Side-chain requirements of a minibinder for a PemK/MazF family toxin

The surface covered by the starting binder runs from the target's C-terminal helix, across several strands, to an exposed loop and a nearby basic patch. The target is a PemK/MazF family toxin from a type II toxin-antitoxin system of Lactobacillaceae, and the binder is an 84-residue protein with three helices. All structures and binding effects described here are computed estimates that await experimental testing.

Target sequence: MNESDKVKSIRAWNRTKINKQKDYEFHRYSQDHKRVHQGTIYNVNFGSNLGYEIDKQRPALVVSNETYNEIPNGMAVVVPLTKNVQIKDDGIPVFGHHFILKKEIFTFLTYDSTLKIDQIRSVANRRIDSNHPIGVLDEITLSKIKNKITDFFS

Starting binder sequence: MEEEIKLIEEALKELKKMRKEAKKFAKKVSSEKDIQNVIQLFGFINMVEEDLKEILANPEYLDFLDEVMDNMENLEDFFDKVMN

Co-folded model of the target and the binder:
Amino acid sequence: MNESDKVKSIRAWNRTKINKQKDYEFHRYSQDHKRVHQGTIYNVNFGSNLGYEIDKQRPALVVSNETYNEIPNGMAVVVPLTKNVQIKDDGIPVFGHHFILKKEIFTFLTYDSTLKIDQIRSVANRRIDSNHPIGVLDEITLSKIKNKITDFFS
Amino acid sequence: MEEEIKLIEEALKELKKMRKEAKKFAKKVSSEKDIQNVIQLFGFINMVEEDLKEILANPEYLDFLDEVMDNMENLEDFFDKVMN
């Protein structure tokens, strides 16, 4: 066996160990997972889905419904929040794909926050801190957000 | 290595086609069910596309390609359900 073949064998063994650890962590989180709810803001780890990085926590709104959230693949669709609020002089957001949540109205927020609709994505449920919801949006606000998401993608 | 890259590039082309069809569908939706399906479809497309692009940028993540392609297959099934 030459040196290149030895290196390939070591890499293959490490990949197997990584996959086993991933399977263990997925099953562990699935056993402890609480239901995530549409319209609720949670802390979500947005680190790479492919790595094990966990230091990219940001608040995000769950916009998928409970039927989707309970699919055995364990995913939910989220929209991240950021404290960077960009509005024009007339109070209208600079970007049409932003939705502003004012702290004055949504008092569970620390800052005035922007929902970044262009960054909508599915995340594995294990990445959602389902045990510690930040806050819940009213149905009217949620409906406005869902319509804005649809308009952005049309 | 070259076969995996070709597989990823073909999957990204298919995602581009799905996104184009999903945009056409999104223009026609008015029901709550269809609005919800559009939201979930774009979220799913974005996840798979991001994962594939991450593998292209970081070849050490090639070990995850089987998992990402399983998600691609699940996305294709979901897309068919939404569009029917």
């Amino acid at each position: 066996m030459n040196e290149s073949d030895k290196v390939k064998s070591i890499r293959a063994w490490n990949r197997t160990k990584i996959n086993k650890q991933k399977d263990y962590e997925f099953h562990r989180y699935s056993q402890d997972h609480k239901r995530v709810h549409q319209g609720t803001i949670y802390n979500v780890n947005f680190g790479s889905n492919l790595g094990y990085e966990i230091d990219k926590q940001r608040p995000a709104l769950v916009v998928s419904n409970e039927t989707y959230n309970e699919i055995p693949n364990g995913m939910a669709v989220v929209v991240p929040l950021t404290k960077n609020v960009q509005i024009k002089d007339d109070g209208i957001p600079v970007f049409g794909h932003h939705f502003i949540l004012k702290k004055e109205i949504f008092t569970f927020l620390t800052y005035d926050s922007t929902l970044k609709i262009d960054q909508i994505r599915s995340v594995a449920n294990r990445r959602i801190d389902s045990n510690h919801p930040i806050g819940v949006l009213d149905e009217i606000t949620l409906s406005k957000i869902k319509n804005k998401i649809t308009d952005f993608f049309s | 290595m070259e076969e995996e890259i070709k597989l990823i590039e073909e999957a990204l082309k298919e995602l581009k086609k799905m996104r184009k069809e999903a945009k056409k569908f999104a223009k026609k939706v008015s029901s709550e069910k269809d609005i919800q399906n559009v939201i979930q479809l774009f979220g799913f497309i974005n996840m798979v596309e991001e994962d594939l692009k991450e593998i292209l940028a970081n070849p050490e993540y090639l070990d995850f390609l089987d998992e990402v392609m399983d998600n691609m297959e699940n996305l294709e099934d979901f897309f068919d359900k939404v569009m029917n």

Each mutant is made from the current lead, initially the starting binder, and compared with it.

The first mutant, p.Asp63Pro, replaces a helix 3 aspartate that forms a salt bridge with target Arg15. It is inferior by the score, and no reliable binding arrangement emerges. Proline removes the charge and may also disturb the helix.

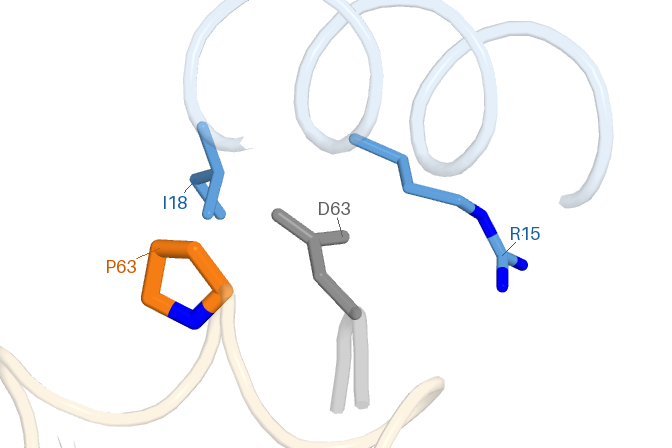
The p.Asp63Pro site, with the old side chain in gray, the new one in orange, and target Arg15 and Ile18 in blue. Only one of the repeated predictions is pictured each time, with dashes for its possible hydrogen bonds; a bond that most other predictions lack is treated as absent in the text.

In p.Glu76Ile, the original helix 3 glutamate has no persistent target contact. The substitution is predicted to strengthen binding, and this mutant becomes the current lead. Ile76 rests against Val7 and Ile10 of the target's N-terminal helix, while binder Leu7 and Leu65 reach target Trp13 and binder Met69 meets target Ile10. Covering this hydrophobic face apparently outweighs the loss of salt bridges to target Arg15 and Lys22.

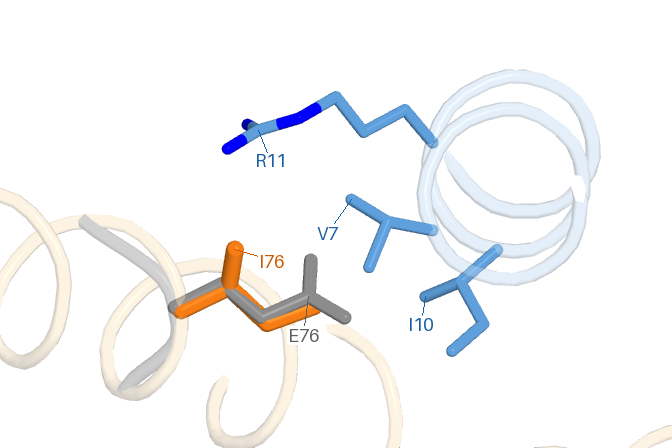
The p.Glu76Ile site beside target Val7, Ile10 and Arg11, with the old binder superimposed on the new pose.

Mutant p.Ile39Tyr/p.Gly43His/p.Glu54Phe alters helix 2. Binder Ile39 contacts target Val63, Lys146 and Ile149, Gly43 shares a backbone-to-backbone hydrogen bond with target Ser122, and Glu54 engages target Ser48 and Leu50. The mutant is inferior by the score. It docks differently, with Tyr39 and His43 near target Val136 and Phe54 lacking a steady partner, perhaps because the original site cannot accommodate the added rings.

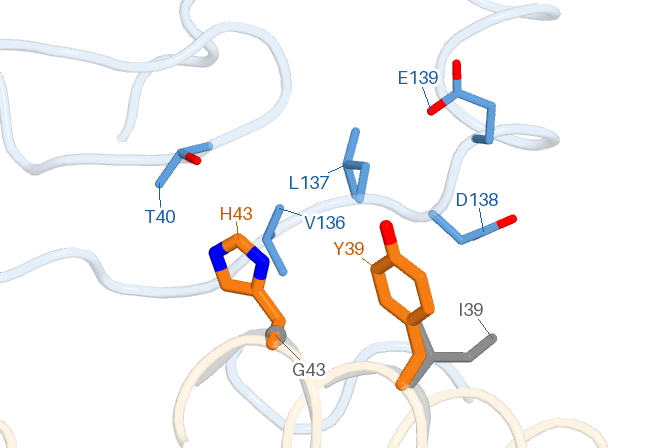
Substitutions p.Ile39Tyr/p.Gly43His near target Val136, Leu137 and Asp138, with the old binder overlaid on the new pose.

The pair p.Lys13Gly/p.Gly43Leu replaces a lysine close to the like-charged target Lys6 and the glycine bonded to target Ser122. It is predicted to weaken binding. Leu43 reaches target Val77 and Ile120, but the binder loses contacts with target Ser154 and a salt bridge to target Lys146. Leucine may wedge the surfaces apart, although a glycine in helix 1 could also be costly.

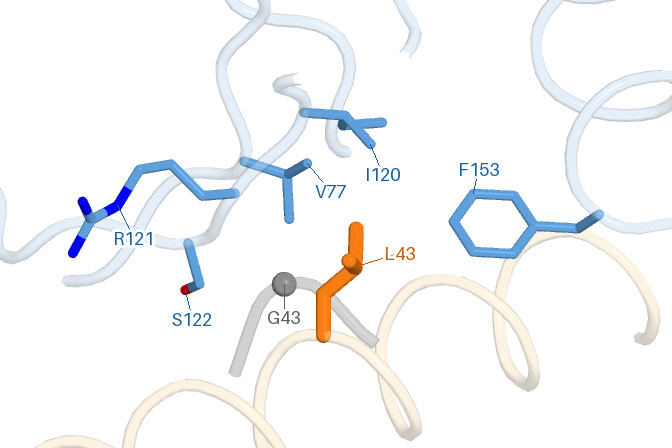
The p.Gly43Leu site with target Val77, Ile120 and Ser122.

In p.Lys23Glu/p.Ile39Leu, the lysine only grazes target Phe153 and Ser154, whereas the isoleucine sits against target Val63, Lys146 and Ile149. The mutant is far inferior by the score and cannot be placed with confidence. Side-chain shape may matter at binder position 39, but the charge reversal could equally be responsible.

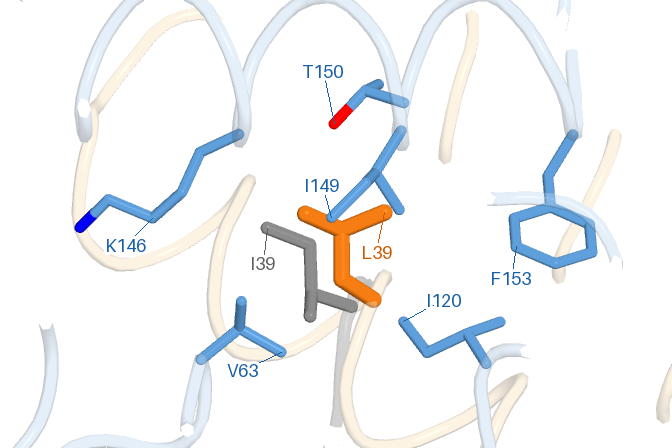
The p.Ile39Leu site, overlaid on the earlier pose, among target Val63, Lys146 and Ile149.

Substitution p.Glu10Ile replaces a helix 1 glutamate that forms a salt bridge with target Lys6. Predicted binding is essentially unchanged, and the current lead stays. The new isoleucine touches target Lys6 and Ile10, suggesting that nonpolar contact roughly compensates for the charge pair.

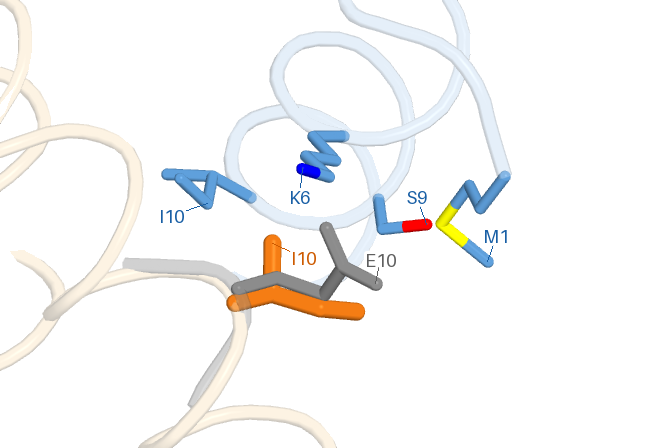
The p.Glu10Ile site facing target Lys6, Ser9 and Ile10.

Mutant p.Glu4Ile/p.Gln36Thr/p.Asp51Met changes separate regions. Binder Glu4 lies against target Trp13, Gln36 hydrogen-bonds to target Gln38, Lys146 and the Val63 backbone, and Asp51 bonds to target Asn49 while touching Leu50. The combination is predicted to weaken binding greatly and yields no dependable complex. Loss of polar contacts along helix 2 is a plausible cause, though no substitution is isolated.

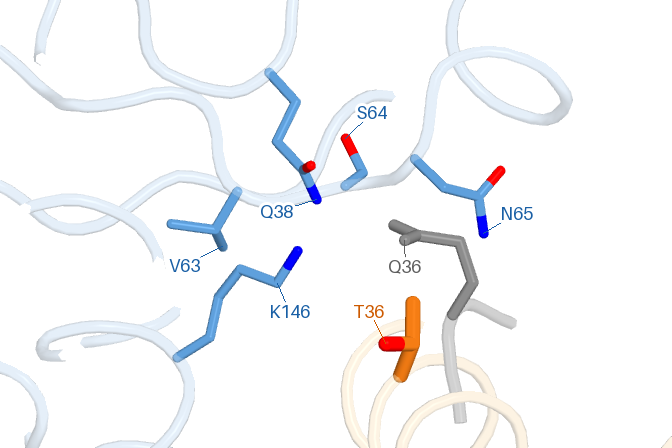
The p.Gln36Thr site with target Gln38, Asn65 and Lys146.

Mutant p.Glu4Gln/p.Glu14Leu/p.Gln36Asp changes the same Glu4 and Gln36, together with Glu14, which touches target Val7. It is superior by the score, and all three substitutions are carried forward. Gln4 stays on target Trp13, Leu14 meets target Lys6, and Asp36 hydrogen-bonds to target Gln38 and Asn65 while forming a salt bridge with target Lys146. A carboxylate seems well suited to these donors and the positive charge, but binder Lys17 also gains a salt bridge to target Glu3, so the credit cannot be assigned.

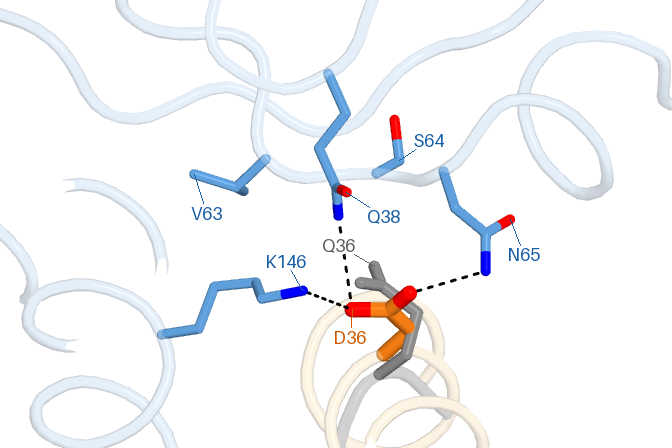
The p.Gln36Asp site with target Gln38, Asn65 and Lys146.

In p.Asp70Phe, the original helix 3 aspartate makes only glancing contact with target Asn14 and Lys22. The mutant is far inferior by the score. Phe70 finds no stable partner, and helix 1 loses its contacts with target Glu3 and Lys6. The local contacts do not explain so large an effect.

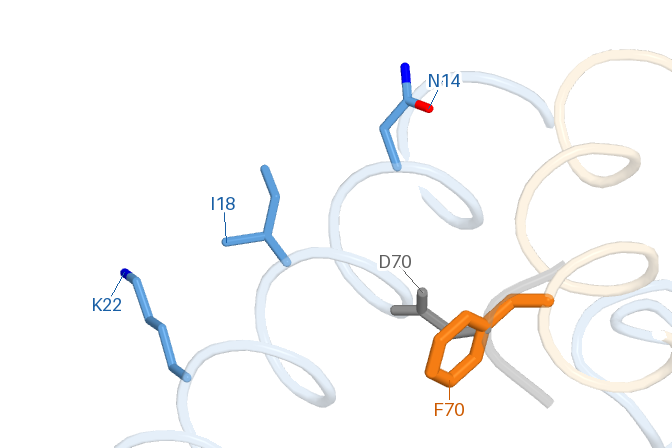
The p.Asp70Phe site near target Asn14, Ile18 and Lys22.

The pair p.Gly43Gln/p.Met69Ser replaces the glycine at target Ser122 and a methionine that covers target Ile10 and Trp13 and bonds through its backbone to target Asn14. It is predicted to weaken binding sharply, leaving the binder's placement uncertain. Crowding at one site and lost hydrophobic contact at the other could both contribute.

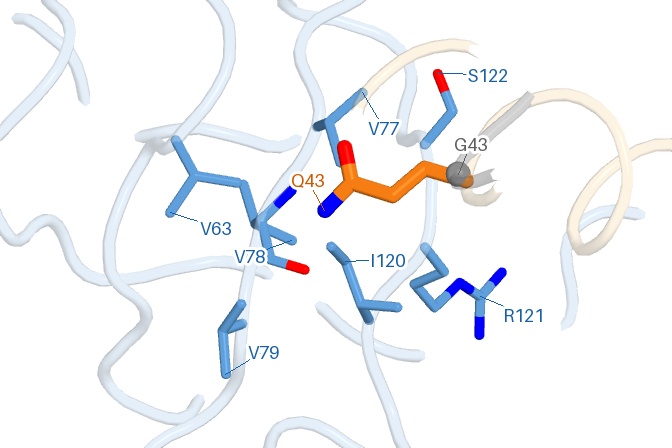
The p.Gly43Gln site, superimposed on the earlier pose, near target Val77, Ile120 and Ser122.

In p.Leu14Asn/p.Phe44Leu/p.Asp51Ser, the leucine touches target Lys6, the phenylalanine target Met75, and the aspartate target Asn49 and Leu50. This mutant is far inferior by the score, with no trustworthy docking. Each substitution alters an existing contact, so the losses may be cumulative.

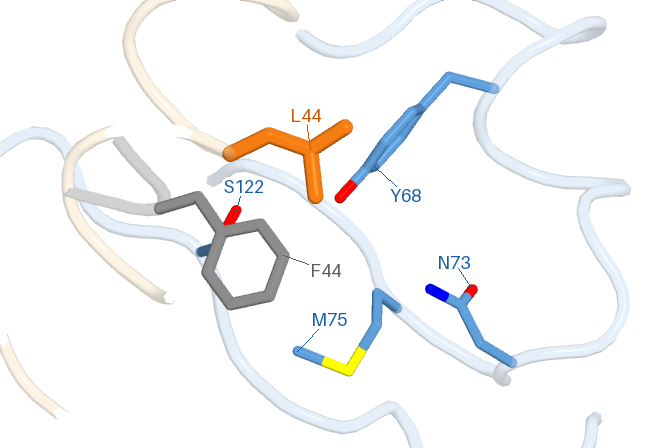
The p.Phe44Leu site beside target Tyr68, Asn73 and Met75.

Substitution p.Ile39Val shortens the side chain lying against target Val63, Lys146 and Ile149. It is predicted to weaken binding. Valine keeps both hydrophobic partners but no longer reaches the lysine, which suggests that isoleucine's extra carbon helps fill this site.

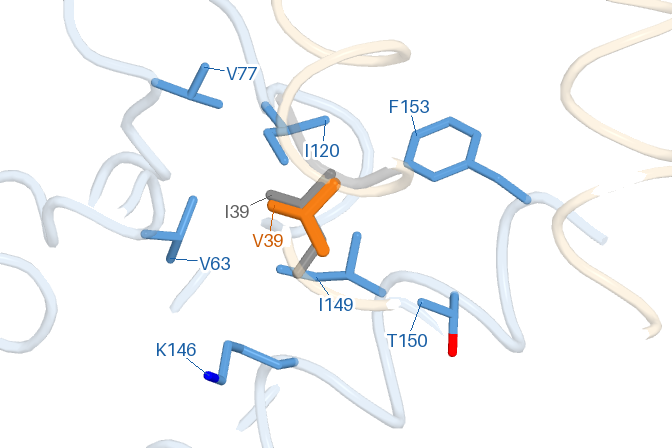
The p.Ile39Val site among target Val63, Lys146 and Ile149.

Mutant p.Ala11Arg/p.Ile39Val/p.Glu67Arg combines that shortening with changes to Ala11 and Glu67, which lightly brush target Ile10 and Lys22, respectively. By the score it is far inferior, and its binding mode is unresolved. Since valine alone costs less, the arginines probably add to the penalty, perhaps through crowding or repulsion from target Lys22.

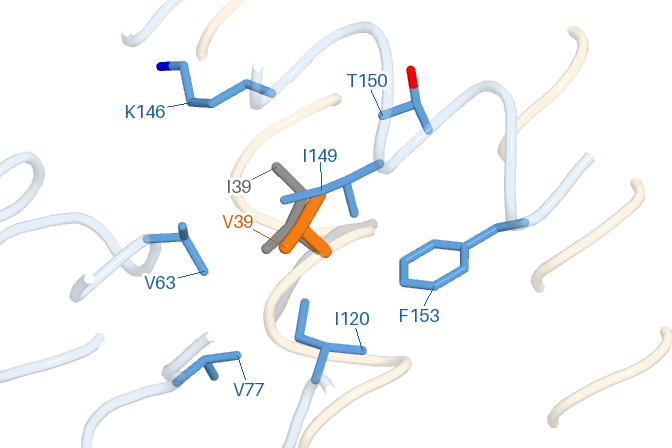
The p.Ile39Val site in the triple mutant, overlaid on the earlier pose, with target Val63, Lys146 and Ile149.

In p.Gln40Glu/p.Asp51Gly/p.Asp66Tyr, binder Gln40 contacts target Ser64, Tyr68, Val77 and the Asn65 backbone, Asp51 meets target Asn49 and Leu50, and Asp66 meets target Lys17 and Lys22. The set is predicted to weaken binding greatly. Glu40 preserves the glutamine's contacts and Tyr66 reaches target Trp13 and Gln21, but Gly51 scarcely meets the loop, and helix 1 loses target Glu3 and Lys6. Glycine's flexibility and missing side chain may be responsible, as may partial burial of the new charge.

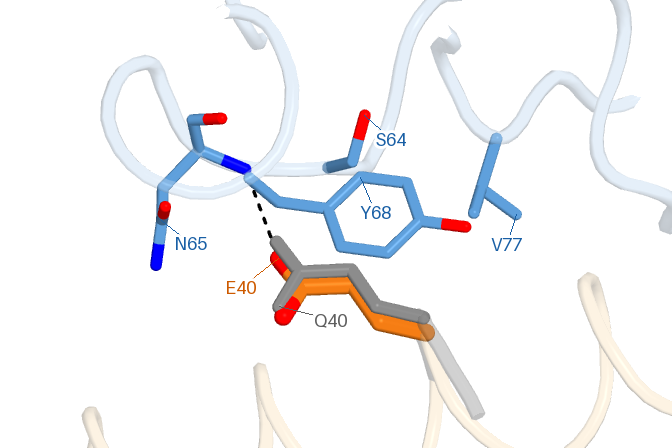
The p.Gln40Glu site with target Ser64, Asn65, Tyr68 and Val77.

Substitution p.Gly43Asp changes only the glycine whose backbone bonds to target Ser122. The mutant is far inferior by the score and has no well-defined position on the target. The close approach of the backbones probably leaves little room for a side chain, particularly a charged one beside target Val77 and Ile120. This agrees with the histidine, leucine and glutamine mutants.

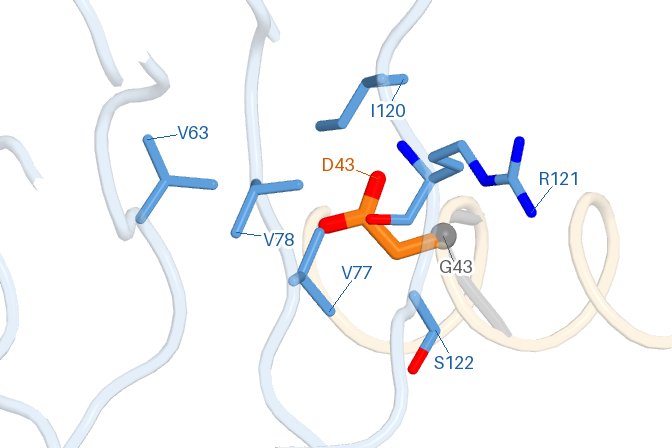
The p.Gly43Asp site, placed on the earlier pose, near target Val77, Ile120 and Ser122.

The pair p.Phe44Met/p.Asn71His replaces the phenylalanine on target Met75 and an asparagine in marginal contact with target Asn73. It is predicted to strengthen binding and becomes the current lead. Met44 lies against target Tyr68 while His71 takes over target Met75. Binder Met47 and Asp51 gain contact with target Arg121, the latter through a salt bridge, although Gln40 loses target Ser64 and Asn65, and Leu14 loses target Lys6. Flexible methionine may let the helices settle more favorably, but the two substitutions are not tested separately.

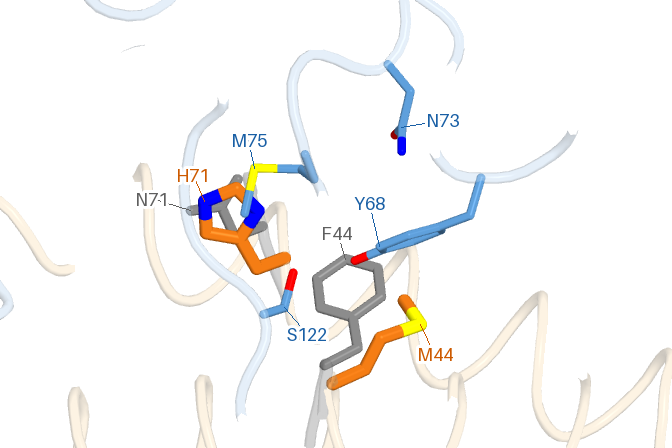
Substitutions p.Phe44Met/p.Asn71His beside target Tyr68, Asn73 and Met75.

The best design overall is this mutant, which carries p.Glu4Gln/p.Glu14Leu/p.Gln36Asp/p.Phe44Met/p.Asn71His/p.Glu76Ile. It is far superior to the starting binder by the score, and its interface is confidently predicted.

Final binder sequence: MEEQIKLIEEALKLLKKMRKEAKKFAKKVSSEKDIDNVIQLFGMINMVEEDLKEILANPEYLDFLDEVMDHMENLIDFFDKVMN

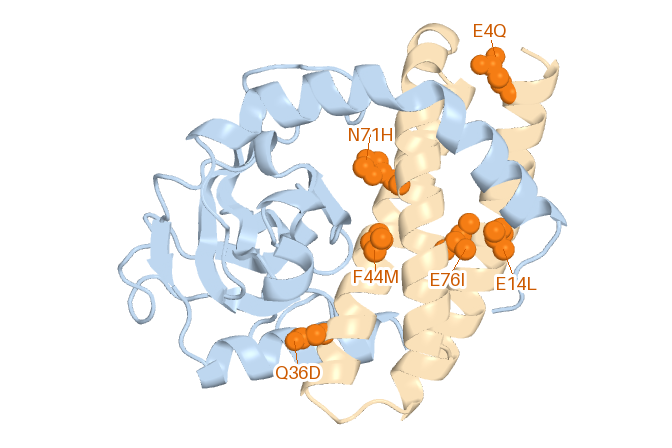
The final complex, with the target in pale blue, the binder in pale orange, and side chains that differ from the start as orange spheres.

The predictions favor an interface centered on binder helix 2, with isoleucine at position 39 against target Val63 and Ile149, and glycine at 43 against target Ser122. Around these, they favor aspartate at 36 near target Lys146, aspartate at 51 near target Leu50 and Arg121, and methionine at 44 with histidine at 71 over target Tyr68 and Met75, although these preferences rest on combined substitutions. The target's N-terminal helix is best covered by hydrophobic side chains, notably binder Ile76, supported by Leu7, Leu65 and Met69. The changes to avoid are adding a side chain at binder position 43, shortening or reshaping Ile39, placing proline at 63 or phenylalanine at 70 and, less certainly, removing the carboxylate at 51.